Mutating a nanobody against a Corynebacterium polyketide cyclase

Target, a polyketide cyclase from Corynebacterium: MSPSSAPPPDQKIYEIARDLPRLPAWASGLASGTLSLIDANSLHLESPMGLVHTEFTPINTYGILDHVVTLPDGTKVLNPFRVIPHDTGSELIFTVRPNENFEEDCQAVAADLERLVALAEK

Starting nanobody: EVQLVESGGGLVQPGGSLTLSCAASGFTFSSSAMAWYRQAPGKKRELVAGIADDGGTNYMDSVKGRFTISRDNAKNSVYLQMNSLRAEDTAVYYCAAQLSKRFPEFYWGQGTLVTVSS

Predicted complex (target, then binder):
């Protein structure tokens, strides 16, 4: 047994992250009852602002998890999210856009990505 | 650290009223959307009422006309006035905050129990 290990391969992390029904297992803000799958690439969420639509890039072999969030007023927000192979594991890159709660968003994303990696290591 | 602390839950008879409060800290409250969700035993958590940063509100159909969500940006607080309570309103009520308009990241309080029973 080895208590020290590299982060999991990018393929495993991608598989977990792109399995949309599993989002509540690592994205701590989600509750499974508030999320509805629409198709293989998209979901709806009952949010405090109203109904939100999220559309992911189609399943791919490049580690691309970019997704567009459409707010109830029709505003669209792109969230770049990538899983990149690295020597002994992976790099996870999520772009947080500037906003009035930027530091809190960065901390939440970092914590969620840590949970995602933890799932992949099991 | 984002914190949401609910209060005001309790035991109430059918037809009665309660006001729930949620005190928020650790984020820019005035630019965030706030909501009350509830979860009854064995059921999925459901949105009861939401209030956007601009004050726009939304309600689930079964509570319209009975519940009123409001916010006080000076006190970093959101409220749920619950009138004409029914047995089916029995649940743990959760305050929720959405700080980001991007991928839906919610922060949750620990909940406050509302029991409607004769």

The site included a target loop bearing P48 and M49, hydrophobic strand residues such as L45, L71 and V77, and a polar loop leading through E100 and N101 into an acidic helix. The nanobody's CDR1 met the polar loop, while its CDR3 spread across the site. All structures and outcomes here were computed, so they are plausible estimates rather than measurements.

Numbering is sequential along each chain, not by an antibody scheme, and residues are the nanobody's unless marked as the target's. Each mutant was made from, and compared with, the incumbent, the best design up to that point.

1. F27D + L99H changed two residues near target N101 and E104: F27 in CDR1 grazed them, and L99 in CDR3 rested against them. The mutant scored far below the starting design, and could not be placed reliably on the target. Losing hydrophobic side chains may have unsettled the loops, though neither mutation could be blamed separately.

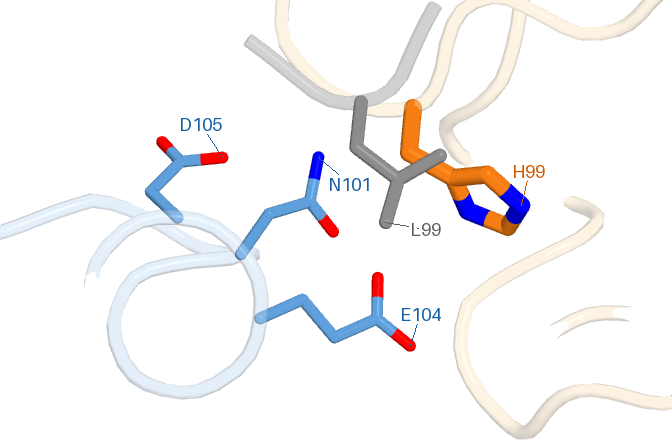
L99H near target N101, E104 and D105, with the old side chain gray, the new one orange and target residues blue. Each close-up shows one of several predicted models, with close polar atoms joined by dashes; only those that persist from model to model count as bonds in the text.

2. T28P + Y107N replaced a CDR1 threonine hydrogen-bonded to target E100 and N101, and a CDR3 tyrosine bonded to the backbone of target E104. The result was a predicted loss. P28 only brushed the target, N107 made no lasting contact, and S32 lost its bond to target N101. Proline has neither a hydroxyl nor a backbone NH, and asparagine lacks tyrosine's reach, so both could have contributed.

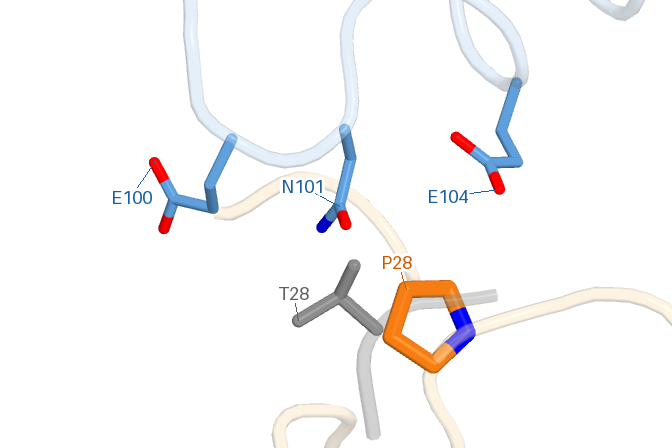
T28P beside target E100, N101 and E104.

3. A52T + P104L altered a CDR2 alanine with no consistent contact and a CDR3 proline lying against target L45. The pair came out ahead in the prediction, and the mutant became the incumbent. T52 reached target M49, while L104 touched target L30 and formed a main-chain hydrogen bond with target G29. Replacing proline frees a backbone NH, which may have allowed that bond, but either mutation could have supplied the gain.

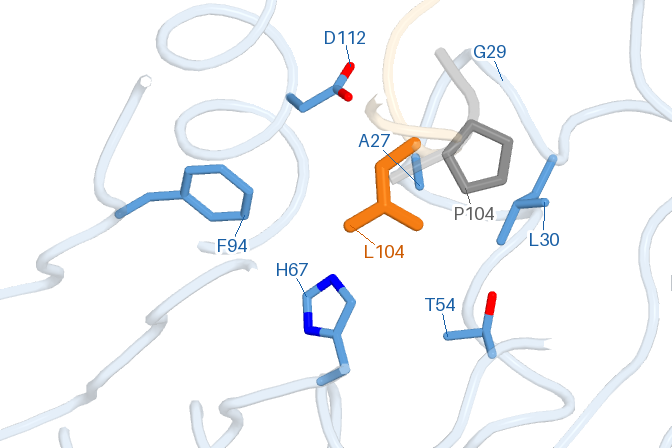
P104L among target residues including G29, L30 and H67.

4. G50L + F103H changed a CDR2 glycine that skimmed target P48 and a CDR3 phenylalanine without a regular target partner. A large predicted loss followed, and no dependable binding arrangement emerged. Leucine may have been too bulky for the glycine's place, but there were no reliable contacts to support an explanation.

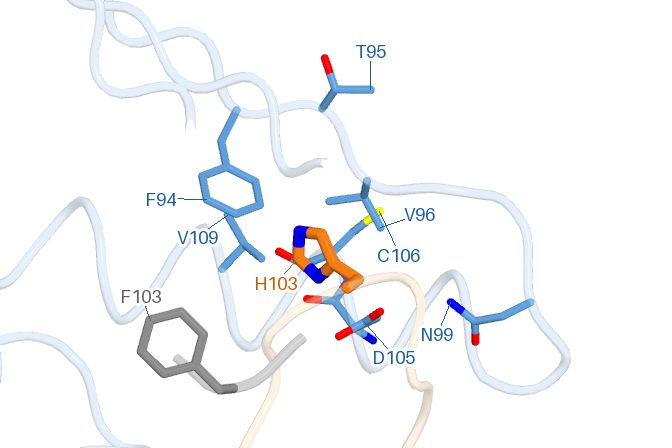
F103H, laid onto the incumbent's pose, near target F94, D105 and V109.

5. G26P + L99N replaced a CDR1 glycine marginally touching target E104, along with the leucine against target N101 and E104. The mutant fell far behind in the prediction, and its position on the target was uncertain. This second loss involving L99 suggested that the leucine mattered, although proline could also have distorted CDR1.

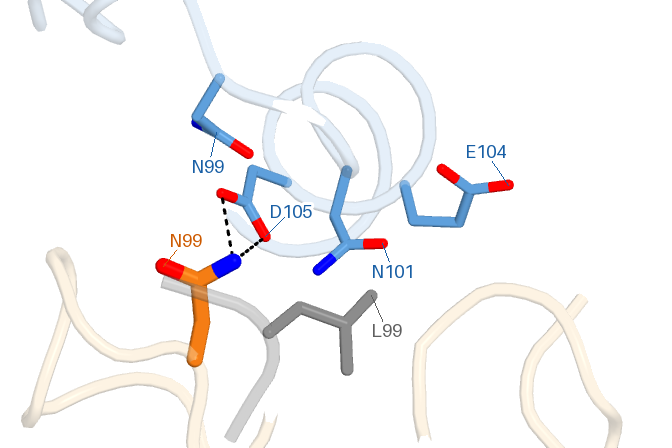
L99N beside target N99, N101, E104 and D105.

6. R102Y + E105K changed two CDR3 residues facing the helix. R102 had formed a salt bridge with target D105, and E105 had lain against target A108, V109 and the similarly charged D112. The mutant scored above the incumbent and replaced it. Y102 contacted target F94, A108 and V109 and hydrogen-bonded to target D112. K105 moved to target G29, near another like charge, target R115. Covering the hydrophobic patch and separating the two acids probably outweighed the lost salt bridge.

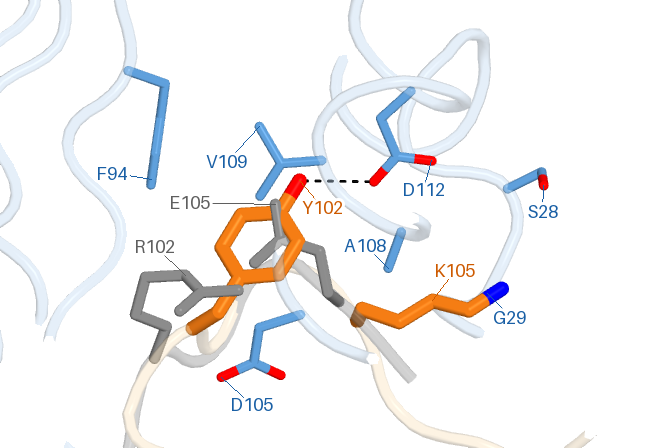
R102Y + E105K with target G29, F94, D105, A108, V109 and D112.

7. Q98Y + L104Y placed two tyrosines in CDR3. Q98 had hydrogen-bonded to target S47 and lain against target P48 and M49, while L104 by now touched target L23. The pair was predicted to be strongly deleterious. Y98 kept the packing without the bond, Y104 met target L30 and H67, and CDR1 lost bonds to target E100 and N101. The larger rings may have nudged the nanobody off those polar contacts.

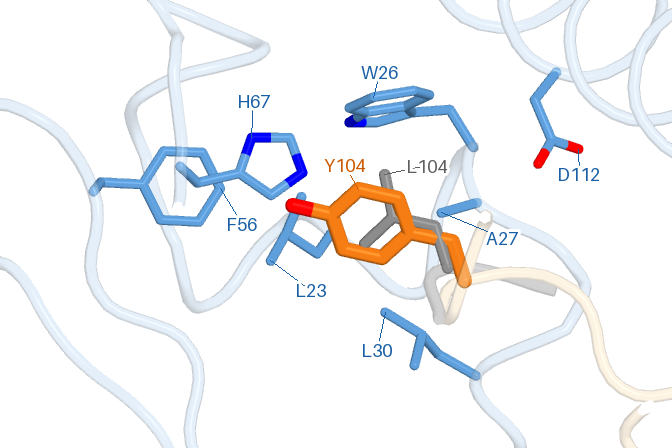
L104Y among target L23, W26, L30 and H67.

8. F27N + N58Q altered two residues in only glancing contact, F27 with target N101 and E104, and N58 in CDR2 with target P48, M49 and G50. The mutant scored far below the incumbent and yielded no trustworthy complex. Such light contacts did not explain the loss. F27 may have supported the fold of CDR1, which would also fit mutant 1.

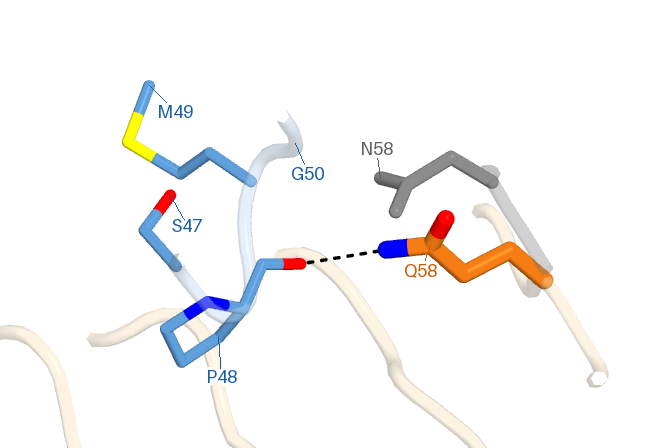
N58Q beside target S47, P48, M49 and G50.

9. L104D + K105I replaced the leucine against target L23 and the lysine near target G29 and R115. This combination came out behind in the prediction. I105 settled on target A108 and V109, but D104 scarcely reached target L30, L45 and H67. The likelier cost was placing a carboxylate in largely nonpolar surroundings, where little would compensate for the water it shed.

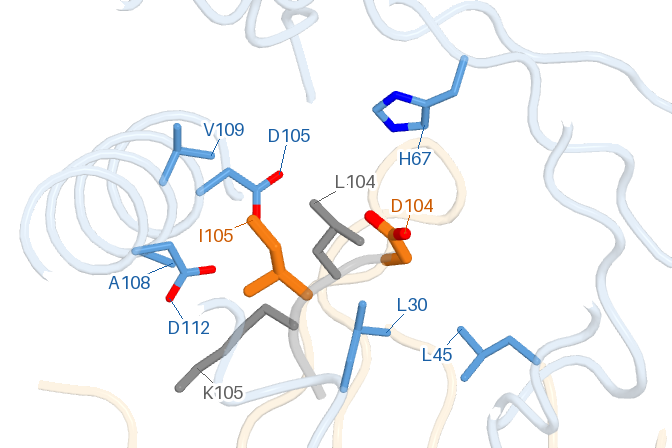
L104D + K105I with target L30, L45, H67, A108 and V109.

10. K105Y alone removed the positive charge beside target G29 and R115. It was predicted to be neutral, and the incumbent stayed. Y105 hydrogen-bonded to target S28 and touched target G29, A108 and D112, while CDR1 lost bonds to target E100 and N101. Gains in one region apparently balanced losses in another.

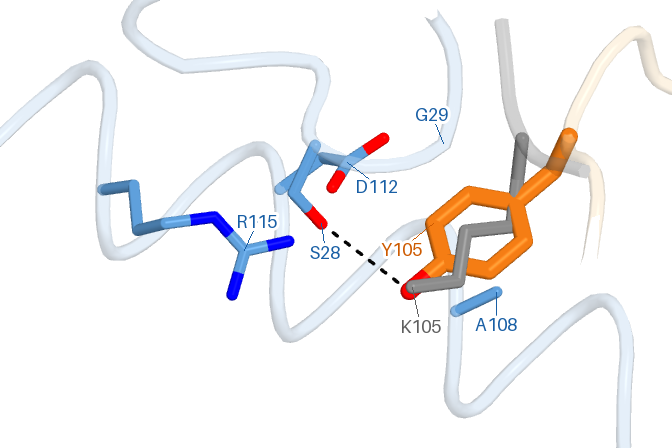
K105Y near target S28, G29, A108, D112 and R115.

11. S32T added a methyl group to the CDR1 serine that hydrogen-bonded to target N101. The predicted loss was large. T32 kept that bond, but T28 lost both its bond and its packing with target E100, and CDR3 contacts rearranged. The branched side chain may have crowded a closely fitted loop.

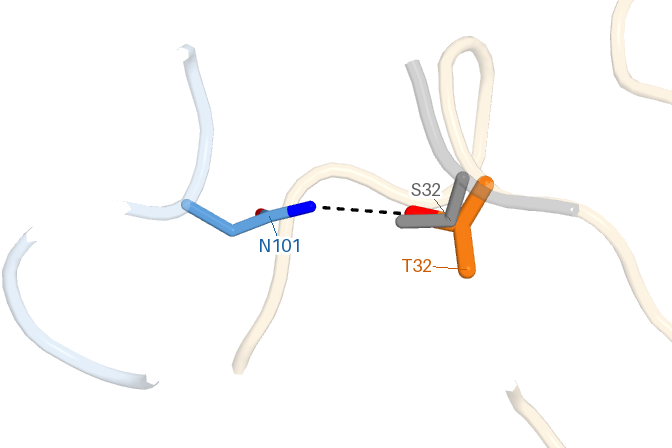
S32T beside target N101.

12. L104M exchanged the leucine touching target L23 for a more flexible hydrophobic residue. The mutant scored about level with the incumbent and was not kept. M104 lightly contacted target G29, L30, L45, V69 and L71, and neighboring F103 left target M49 and V52. Similar size and nonpolar character presumably made methionine an adequate substitute.

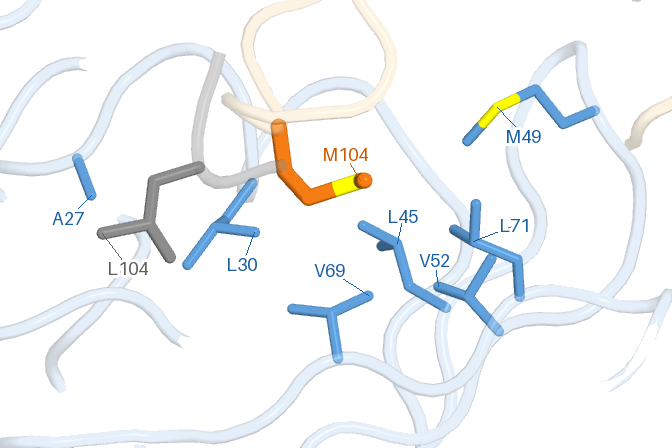
L104M among target L30, L45, V69 and L71.

13. K101Y + F106L changed a CDR3 lysine lying on target V77 and a phenylalanine against target L30, S47 and P48. There was a predicted gain, and both mutations were carried forward. The nanobody shifted on the target: Y101 covered target M49 and L71, and L106 touched target P48 and S32, bonding to the latter through its backbone. Y102 moved to target V77, leaving F103 on target F94, A108 and V109. An aromatic ring plausibly suited the hydrophobic surface at position 101, but the rearrangement could not be credited to one mutation.

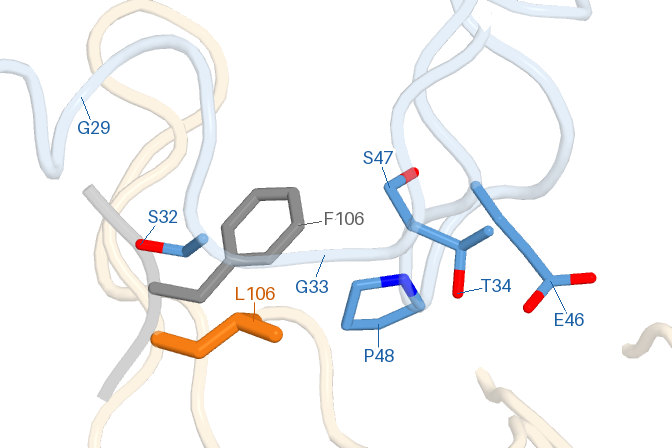
F106L near target G29, S32, S47 and P48.

14. I51M + L104S replaced a CDR2 isoleucine at the fringe of target P48, and the leucine that now lay against target L45 and V52 with a main-chain bond to target G29. The pair was predicted to be deleterious. M51 remained peripheral, while S104 kept the bond but lost the packing. This suggested that the hydrophobic side chain at 104 mattered in addition to its backbone.

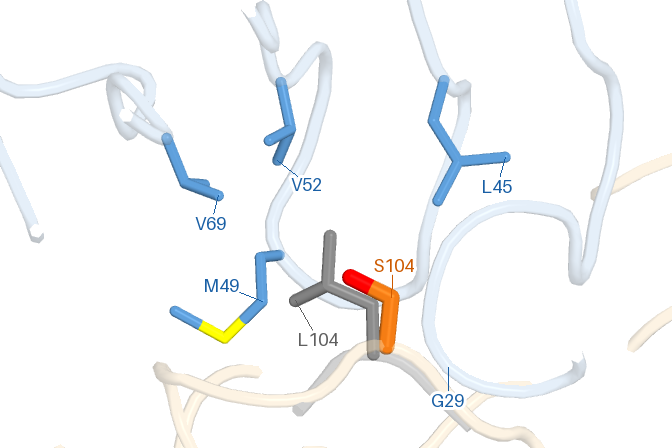
L104S with target G29, L45 and V52.

15. Y102K + F103Y altered adjacent rings in CDR3. Y102 had contacted target V77, R97 and N99, with a backbone bond to target N79, and F103 had contacted target G29, F94, A108 and V109. The mutant scored below the incumbent. K102 kept the same packing partners without the backbone bond, Y103 gained a bond to target D112, and L104 lost its bond to target G29. Lysine may have been a poor neighbor for the positive target R97, although this mutant alone could not separate the two effects.

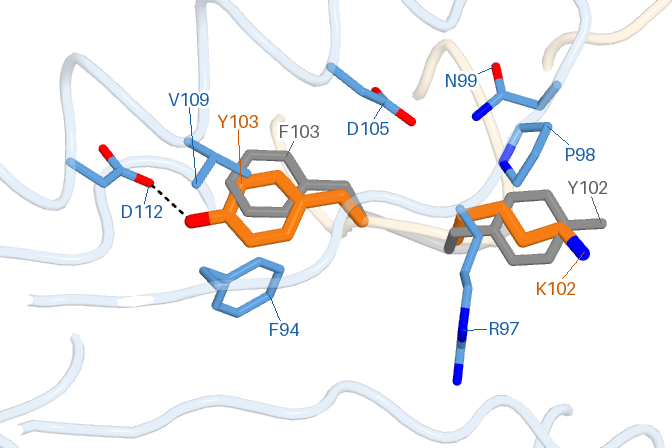
Y102K + F103Y with target F94, R97, N99, V109 and D112.

16. Y102S removed the ring that lay across target V77, R97 and N99. The outcome was a predicted loss. S102 retained the contact with target V77 and the backbone bond to target N79, but no longer lay against target R97 or N99, and L104 again lost its bond to target G29. The broad tyrosine probably both covered the target loop and steadied CDR3.

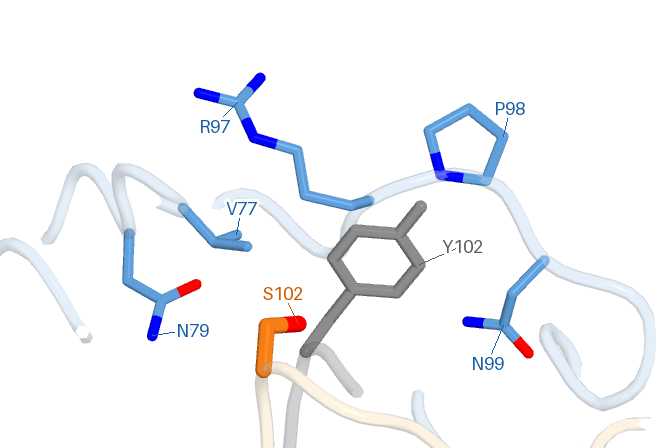
Y102S near target V77, N79, R97 and N99.

17. F103Y added a hydroxyl to the ring resting on target G29, F94, A108 and V109. It was predicted to be beneficial, and the mutant became the incumbent. Y103 preserved those contacts and hydrogen-bonded to target D112, while L104 gained a backbone bond to target S32. Tyrosine seemed to suit a hydrophobic patch with an acid at its rim. The result also pointed to Y102K as the source of the loss in mutant 15.

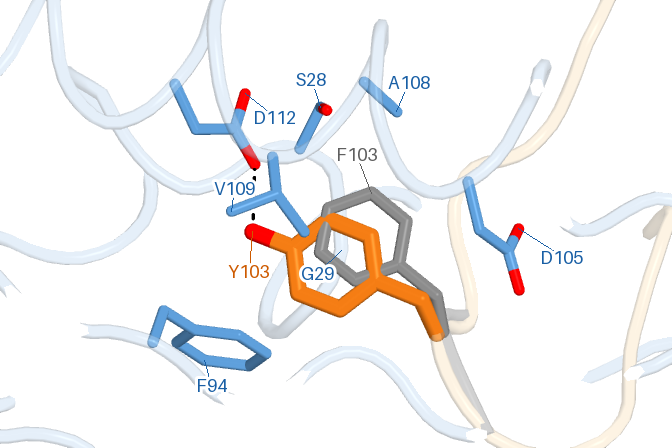
F103Y with target G29, F94, A108, V109 and D112.

The best design overall was mutant 17, which carried A52T + K101Y + R102Y + F103Y + P104L + E105K + F106L. It scored far above the starting nanobody, and its interface was predicted with confidence.

Final sequence: EVQLVESGGGLVQPGGSLTLSCAASGFTFSSSAMAWYRQAPGKKRELVAGITDDGGTNYMDSVKGRFTISRDNAKNSVYLQMNSLRAEDTAVYYCAAQLSYYYLKLYWGQGTLVTVSS

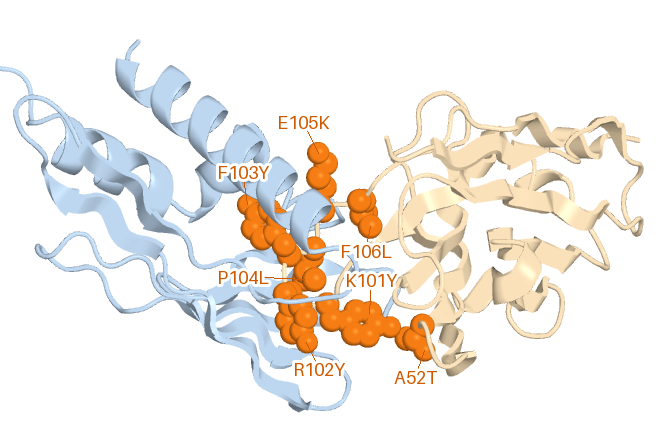
The final complex, with the target pale blue, the nanobody pale orange and side chains that differ from the start as orange spheres.

Against this target, the predictions favored an aromatic and hydrophobic CDR3. Y101 covered target M49 and L71, Y102 spanned target V77, R97 and N99, and Y103 lay on target F94, A108 and V109 while bonding to target D112. Single mutations supported tyrosine at 102 and 103, whereas Y101 and L106 were tested only together. Position 104, against target L45 and V52, fared best with a medium-sized nonpolar side chain, leucine or methionine. Position 105 accepted lysine or tyrosine about equally.

Around this core, the favored design held target P48 and M49 with T52, N58, Q98 and L106, and target E100 and N101 with the small polar T28 and S32, assisted by L99. The predictions argued against branching at 32 and against serine or lysine at 102. Less certainly, since these mutations came in pairs, they also disfavored polar replacements for F27 or L99, proline in CDR1, added bulk at 50 or 98, and aspartate, serine or tyrosine at 104.